# Reading a minibinder's interface with YcnE

The target sequence, from the putative monooxygenase YcnE of Methanobrevibacter: MIFVLAKMVIKNSRNNEFLKATENLIEKTRLETGNISYNLYADTEENNVFMMVEQWENNELLDKHLNTDHFKDFEEEVKDILAEEIDIRQYTVN

The starting design, a minibinder of 90 residues: SREEEARILREIIEKIRELIRAVEEGDEERKERIFEEVAKLVRKIAKSDLLRRPAYRFMYLGVDVEAEKLRFFLGIFRALLREVERRIAQ

Predicted complex (target, then binder):
């Protein structure tokens, strides 16, 4: 099992654009073979900071996710609204 | 800028070569250190229109990545460096 933590920091006043961009991403990702969970969390103290917490069956199915249209669409939609590079951490859990 | 992209790509390529060596030698401490260094560099190019897709794909790798996968990315980043350099010269 693979855990993914993707921390995203959004430019001031761009949160609604970001949240709208995640709607299709989340909906479609949860339908993918190999997705165990896919949940977006907001930082309660820093209102422009979000974390996607993901669980995947294996790296091959995660790789397939990165090539989907809904992931590619998300990448394009957020490229100009992120304040920083996305901080992604992956962990293998037994 | 394309000059900045080329500079960062050269550093990524050098560091991935070092990372492959650490993986193959089983040097876990050096592997973890170099992996973090490469990840930081790759995040810097993730906003580039040309480099965004391969950068994102690399960013999803874990520290337990195998040398074969790293060689795949080394090839991709070398090809991208050649393209960036070609655009600078144009």
């Amino acid at each position: 099992m693979i855990f993914v933590l993707a921390k995203m920091v959004i430019k001031n006043s761009r949160n609604n654009e970001f949240l709208k961009a995640t709607e299709n991403l989340i909906e479609k990702t949860r339908l993918e073979t190999g997705n165990i969970s896919y949940n977006l969390y907001a930082d309660t103290e820093e209102n422009n900071v979000f974390m996607m917490v993901e669980q995947w069956e294996n790296n091959e199915l995660l790789d397939k996710h990165l090539n989907t249209d809904h992931f590619k669409d998300f990448e394009e939609e957020v490229k100009d609204i992120l304040a920083e590079e996305i901080d992604i951490r992956q962990y293998t859990v037994n | 800028s394309r000059e900045e992209e080329a500079r960062i790509l050269r550093e990524i390529i050098e560091k991935i070569r070092e990372l492959i060596r650490a993986v193959e030698e089983g040097d876990e401490e050096r592997k973890e250190r170099i992996f973090e260094e490469v990840a930081k560099l790759v995040r810097k190019i993730a906003k580039s229109d040309l480099l965004r897709r391969p950068a994102y794909r690399f960013m999803y790798l874990g520290v337990d990545v195998e040398a074969e996968k790293l060689r795949f990315f080394l090839g991709i980043f070398r090809a991208l460096l050649r393209e960036v350099e070609r655009r600078i010269a144009q």

The site on the target has a helical side, carrying Leu62, Leu66, Asn67, Phe71 and the acidic Glu75 and Glu76. On the other side, a loop bearing Glu84, Glu85 and Ile86 leads into a strand with Asp87, Ile88, Arg89 and Gln90. The starting binder sets its helix 2 beside that loop and strand, while its helix 3 reaches both sides.

All structures and binding effects here are computed, not measured. Each variant carries one or more swaps in the binder and is compared with the baseline, meaning the best design so far.

## The faces of helices 2 and 3

Is the R57Q variant predicted to improve on the starting design? Yes, it is an improvement. Arg57, on the binder's helix 3, only grazes the target's Leu66 and Asn67, whereas Gln57 makes a hydrogen bond to that asparagine. An amide can both donate and accept hydrogen bonds, so the shorter, neutral side chain plausibly suits this uncharged spot better. R57Q enters the baseline.

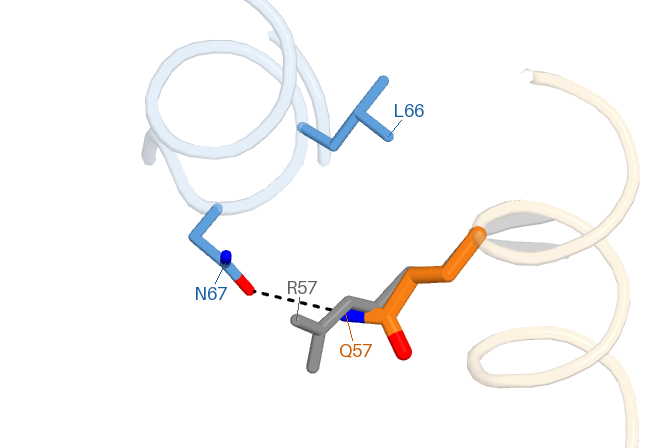
R57Q beside the target's Leu66 and Asn67, with the old side chain in gray, the new one in orange and target residues in blue. Dashes in these pictures mark polar contacts in a single prediction; a bond that most other predictions lack is treated as absent in the text.

Does the A39H variant bind more tightly or more loosely than the baseline, as modelled? Far more tightly. Ala39 on the binder's helix 2 has no lasting contact with the target. His39 reaches the target's strand, hydrogen bonding to the backbone of Ile88 and to Arg89, against which it also rests. A ring that offers both polar atoms and a flat surface seems well matched to this place.

The neighbors shift too. The binder's Arg43 moves away from the like charge of target Arg89 and engages target Glu84 and the backbone of Glu85, while binder Ala46 settles against that same Glu85. Binder Tyr56 loses touch with target Phe71, and Gln57 gives up its new hydrogen bond. A39H is carried forward with R57Q.

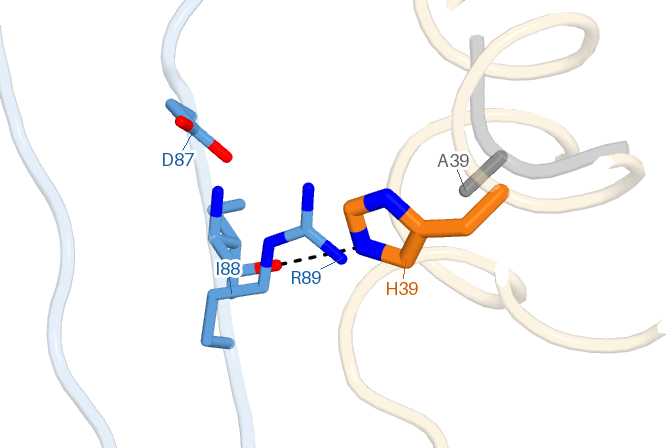
A39H with the target's Asp87, Ile88 and Arg89.

What would you expect H39K, V42M and Y56R together to do to binding? Probably weaken it greatly. In the baseline, the binder's His39 holds the strand, its Val42 makes no regular contact, and its Tyr56 lies against target Glu75 and Ile86. The variant cannot be placed reliably on the target, so there are no new contacts to read. Trading two rings for flexible positive chains may cost packing, but no single swap can be blamed. The baseline stands.

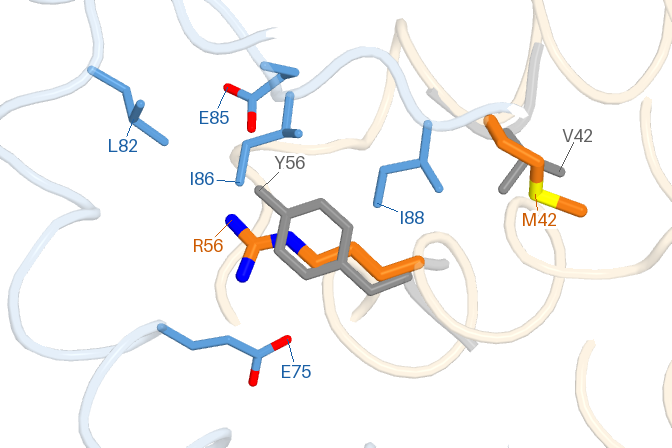
Y56R and V42M laid onto the earlier design's pose, near the target's Glu75, Glu85, Ile86 and Ile88.

## Helix 3 and the loop beyond it

Tighter or looser predicted binding after R53H? Much looser. The binder's Arg53 does several jobs on the target's helical side: it hydrogen bonds to Asn67 and the backbone of Leu66, lies along Lys72 despite their shared charge, and forms a salt bridge with Glu75. No dependable complex emerges with histidine, which is shorter, mostly neutral and presumably unable to span those partners. Arg53 stays.

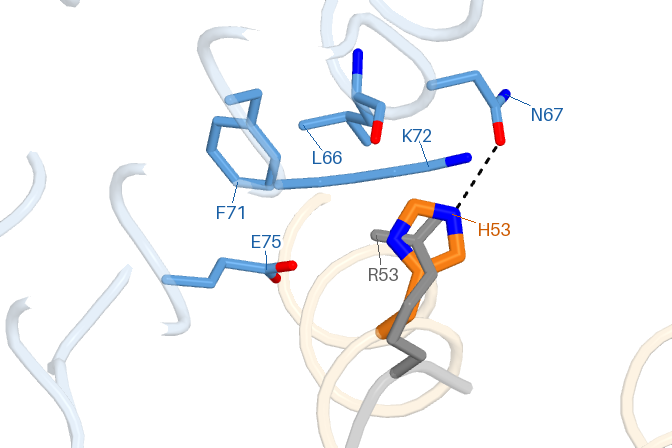
R53H among the target's Leu66, Asn67, Phe71, Lys72 and Glu75.

Is R53F, at the same position, predicted to be an improvement? No, it is a large step backward, and again the binder's placement is uncertain. Phenylalanine offers a broad nonpolar surface, but its side chain has neither a charge for target Glu75 nor a hydrogen bond for target Asn67, which may be why it fares poorly.

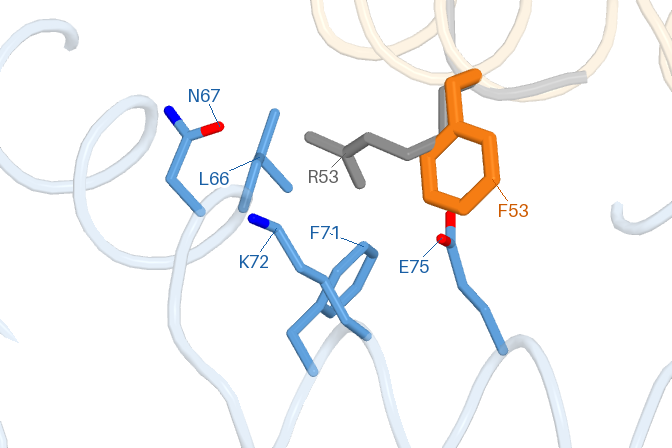
R53F laid onto the earlier design's pose, with the target's Leu66, Asn67, Phe71, Lys72 and Glu75.

Would you expect the Y56F variant to hold the target more tightly or more loosely? More loosely, by prediction. Either ring on helix 3 rests against the target's Glu75 and Ile86, so the contacts do not explain the loss. Only a hydroxyl is removed, and perhaps a polar tip is more comfortable beside a glutamate. The binder keeps Tyr56.

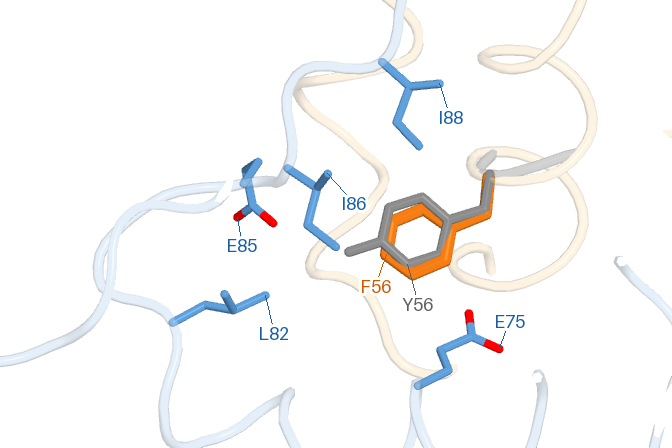
Y56F with the target's Glu75, Leu82, Ile86 and Ile88.

What should M59F do to the strength of binding, if anything? It is predicted to weaken it sharply. Met59 on the binder's helix 3 leans on the target's Ile88, and so does Phe59, leaving no lost partner to account for the result. A flexible methionine may fit a space that a rigid ring fits badly. The swap is dropped.

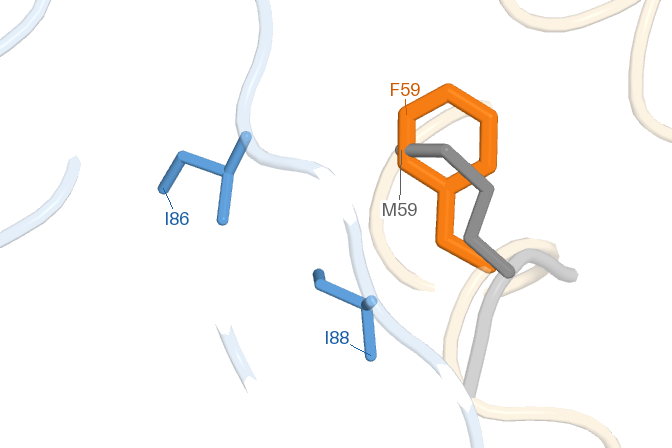
M59F beside the target's Ile86 and Ile88.

Tighter or looser after G62N? Much looser, as computed. Gly62, in the binder's loop after helix 3, makes a backbone hydrogen bond with target Gln90. Asn62 touches Gln90 and hydrogen bonds to both it and target Thr92, while the binder's Asp64 loses its own bond to Thr92. Elsewhere, binder Lys47 pairs with target Glu85, and binder Tyr56 regains target Phe71. These additions would hardly suggest a loss, so the loop may depend on glycine's small size or backbone freedom. Gly62 remains.

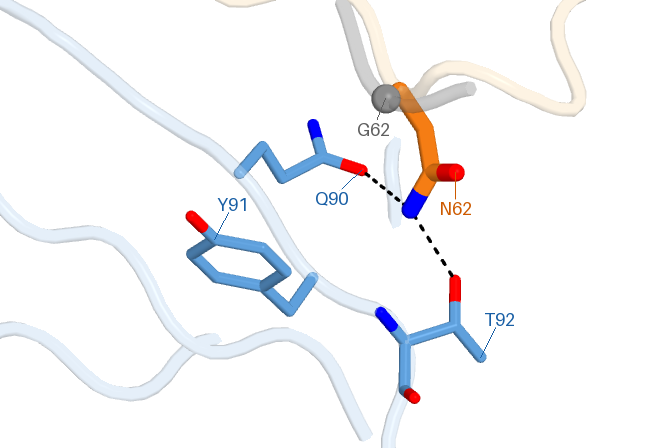
G62N with the target's Gln90, Tyr91 and Thr92.

Is the variant combining L61Q, F72E and E85R predicted to beat the baseline? Yes, it does. In the binder's loop, Leu61 only brushes target Gln90, and Gln61 is just as lightly in touch with target Asp63 and Gln90. Binder positions 72 and 85, on helix 4, have no settled target contact before or after.

Meanwhile binder Tyr56 gains contact with target Phe71, binder Arg52 approaches the like charge of target Lys79, and binder Asp64 lets go of target Thr92. None of this clearly explains the gain, and the credit cannot be divided among the swaps. All three join the baseline.

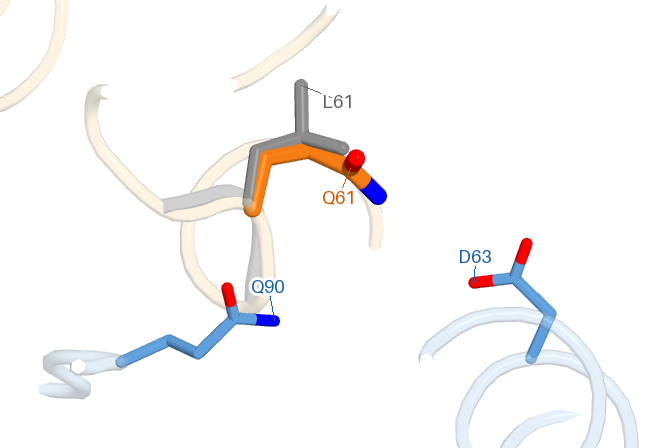
L61Q near the target's Asp63 and Gln90.

## From helix 2 into helix 3

With H39K, Q61L and A79G together, is the modelled binding tighter or looser than the baseline's? It is looser. The binder's Lys39 keeps histidine's hydrogen bond to the backbone of target Ile88, but puts a positive charge beside target Arg89, where the ring had rested. Binder Arg43 loses target Glu84 and binder Ala46 loses target Glu85, although Gln57 recovers its bond to target Asn67.

Binder Leu61 skims target Gln90, and position 79 stays clear of the target, though glycine can destabilize a helix. Repulsion is a reasonable suspect, but this variant does not isolate it. None of the swaps is kept.

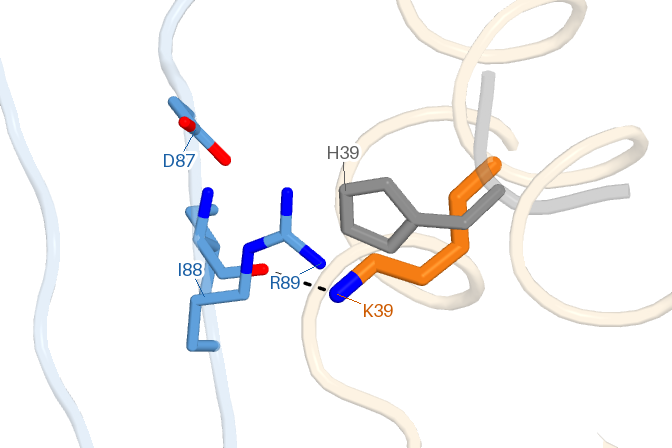
H39K with the target's Asp87, Ile88 and Arg89.

What would you expect R53L to do to binding? Probably weaken it a great deal. The binder's Leu53 scarcely reaches the target's Phe71 and Lys72, and arginine's hydrogen bonds and salt bridge are gone. A restored bond from binder Asp64 to target Thr92 does not make up the difference. Histidine, phenylalanine and leucine all fall well short, suggesting that this position needs arginine's combination of reach, charge and hydrogen bond donors.

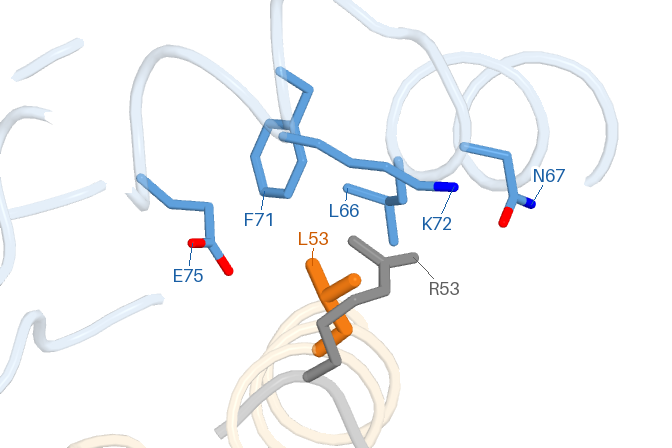
R53L among the target's Leu66, Asn67, Phe71, Lys72 and Glu75.

Tighter or looser predicted binding after D49E? Neither, really. Asp49, in the binder's loop before helix 3, has only a glancing contact with target Lys79. The longer Glu49 comes near the like charge of target Glu76, while binder His39 picks up hydrogen bonds to target Asp87 and Arg89. These changes may cancel, or each may matter little. The baseline keeps Asp49.

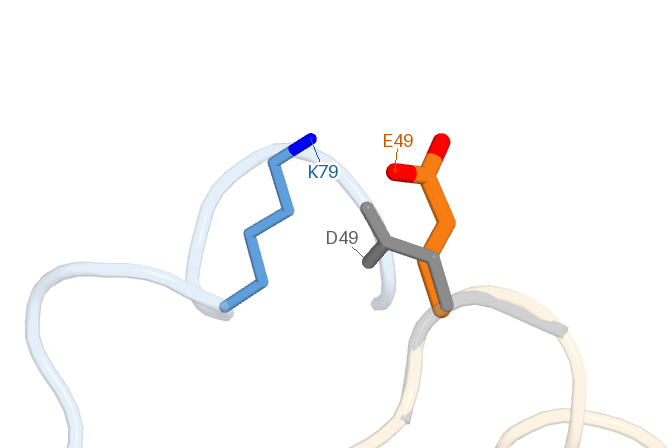
D49E beside the target's Lys79.

Is D49E together with R43H and K47L predicted to be an improvement? No, it is a step backward. Like arginine, the binder's His43 lies against target Glu85 and Asp87 and bonds to the Glu85 backbone, but it lacks the salt bridge to target Glu84. Binder Leu47 touches target Glu84 and Glu85, where lysine touched Glu85, and binder Glu49 finds no stable partner.

The binder also loses the pairing of Arg52 with target Glu76 and the contact of Tyr56 with target Phe71. Since D49E alone changes little, removing positive charge beside the target's acidic loop is a likely cause, though the two swaps responsible cannot be separated. The baseline is unchanged.

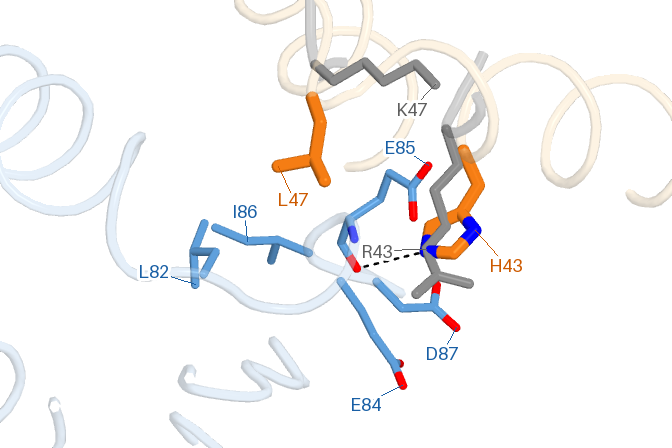
R43H and K47L with the target's Glu84, Glu85, Ile86 and Asp87.

## Along the target's strand

Does a variant with E36R, K44A and G62P bind more tightly or more loosely in the prediction? Far more loosely. On the binder's helix 2, Glu36 forms a salt bridge with target Arg89 and Lys44 grazes target Glu85, while neither replacement holds a contact. In the binder's loop, Pro62 presses against target Asn59 and Gln90 but lacks glycine's backbone hydrogen bond, consistent with proline having no backbone NH and little freedom to turn.

Binder His39 also comes off target Arg89, though binder Arg43 gains a bond to the backbone of target Ile86. Both ends of the strand are disturbed, so the cause may lie at either. These swaps are set aside.

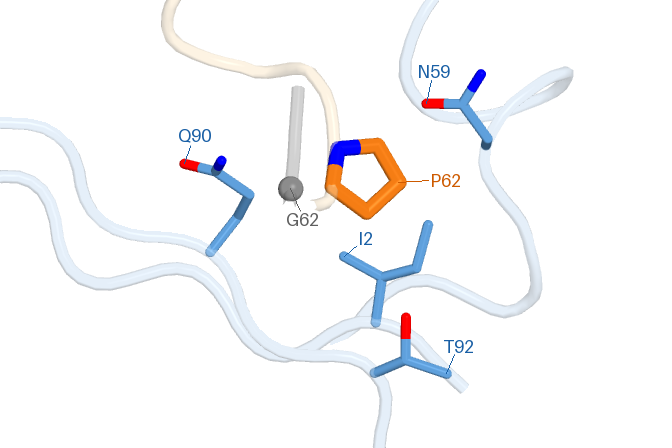
G62P with the target's Ile2, Asn59, Gln90 and Thr92.

What would you expect from M59F on the present baseline? Probably weaker binding, though the drop is smaller than before. Phenylalanine again takes methionine's place against target Ile88. Binder Arg43 gains a bond to the backbone of target Ile86, binder Arg52 moves away from target Lys79, and binder Tyr56 loses target Phe71. The contacts give no clear cause, but losses in two backgrounds suggest that the ring's shape is a poor match. Met59 stays.

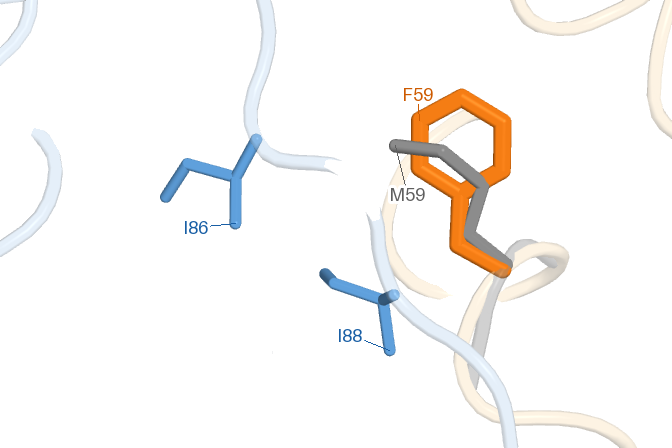
M59F next to the target's Ile86 and Ile88.

Tighter or looser after R43E? Much looser, according to the prediction. The binder's Glu43 finds a salt bridge with target Arg89, and its Asp64 regains target Thr92. But the new carboxylate sits near target Asp87, and arginine's hold on target Glu84 and Glu85 disappears. This mostly acidic stretch appears to prefer a positive partner, so Arg43 is retained.

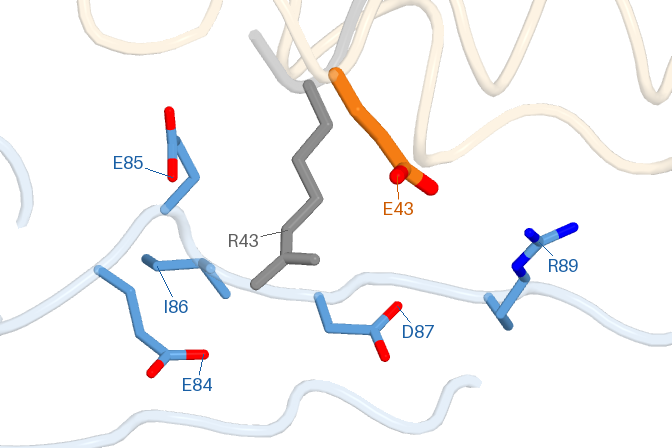
R43E with the target's Glu84, Glu85, Asp87 and Arg89.

Are R43L, Y60W and Q61F together predicted to improve on the baseline? No, they are a large step backward, with no trustworthy bound arrangement to inspect. In the baseline, the binder's Tyr60 nestles among target Val4, Leu62, Leu66, Phe71 and Ile88 and makes a backbone hydrogen bond to Gln90. Tryptophan may be too bulky there. However, Leu43 cannot form arginine's salt bridge, and Phe61 puts a large ring at a lightly touching, polar position, so any of the three could contribute. None is adopted.

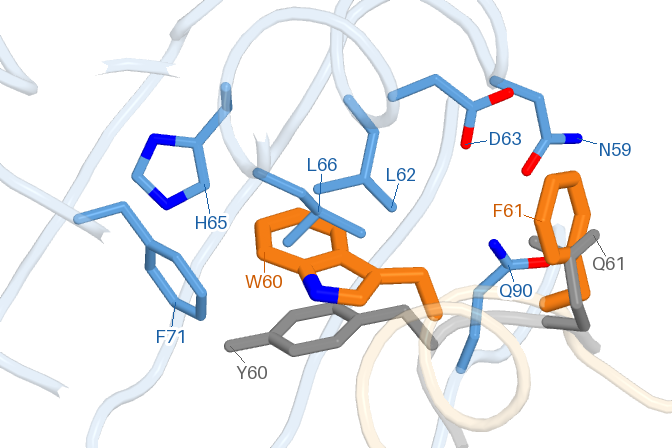
Y60W and Q61F laid onto the earlier design's pose, near the target's Leu62, Asp63, Leu66, Phe71 and Gln90.

Is the H39N variant computed to bind more tightly or more loosely? Far more loosely. The binder's Asn39 hardly reaches target Ile88, losing histidine's backbone hydrogen bond there and its packing against target Arg89. Binder Arg43 gives up its bonds to target Glu84 and Glu85 and returns to target Asp87, close to Arg89, while binder Ala46 loses its contact. Much of what A39H brought is undone, which suggests that polarity without reach is not enough. His39 stays.

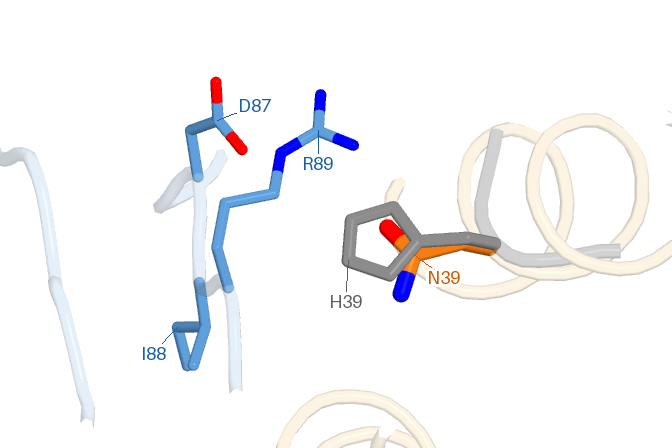
H39N with the target's Asp87, Ile88 and Arg89.

What would you expect Q61E to do to binding, if anything? Probably weaken it severely. The binder's Gln61 sits at the fringe of target Asp63 and Gln90. Glu61 has almost the same shape, but brings a negative charge close to that aspartate. Repulsion is the natural inference, and it suggests that even a marginal position can be costly. The baseline keeps glutamine.

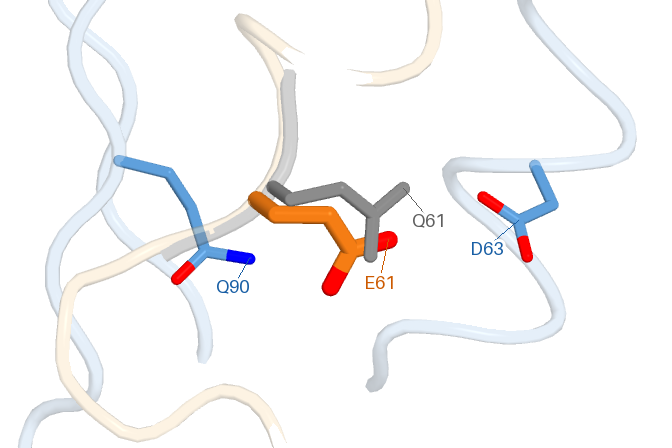
Q61E near the target's Asp63 and Gln90.

## The whole interface

The best design carries A39H, R57Q, L61Q, F72E and E85R. It is predicted to bind far better than the starting design, and its interface is modelled with confidence.

Its sequence: SREEEARILREIIEKIRELIRAVEEGDEERKERIFEEVHKLVRKIAKSDLLRRPAYQFMYQGVDVEAEKLREFLGIFRALLREVRRRIAQ

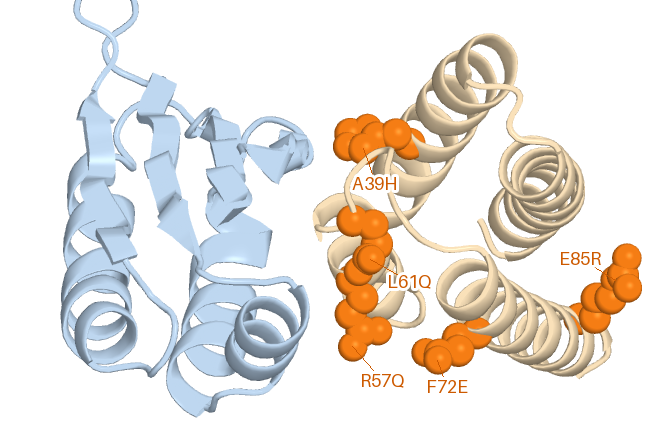
The final complex, with the target in pale blue, the binder in pale orange and side chains that differ from the start as orange spheres.

So what does this target want from a binder? Along its strand and acidic loop, the predictions favor histidine at binder position 39, reaching the backbone of target Ile88 and resting on Arg89, and arginine at 43, facing target Glu84 and Glu85. On the helical side, they favor arginine at 53, which links target Leu66, Asn67 and Glu75.

Between these polar anchors, they favor tyrosine at binder position 56, flexible methionine at 59 and glycine at 62, with neutral glutamines at 57 and 61 on the fringe. The best design also keeps Tyr60 in the target's hydrophobic patch, along with salt bridges from its Glu36, Arg52 and Lys69 to target Arg89, Glu76 and Asp63 respectively, although no variant tests these positions alone.

The predictions disfavor negative charge at binder positions 43 and 61, shorter uncharged replacements at 53, alanine or asparagine at 39, phenylalanine at 56 or 59, and asparagine at 62. They appear to reward a side chain whose reach, shape and charge suit its neighbors more than one that merely adds contacts.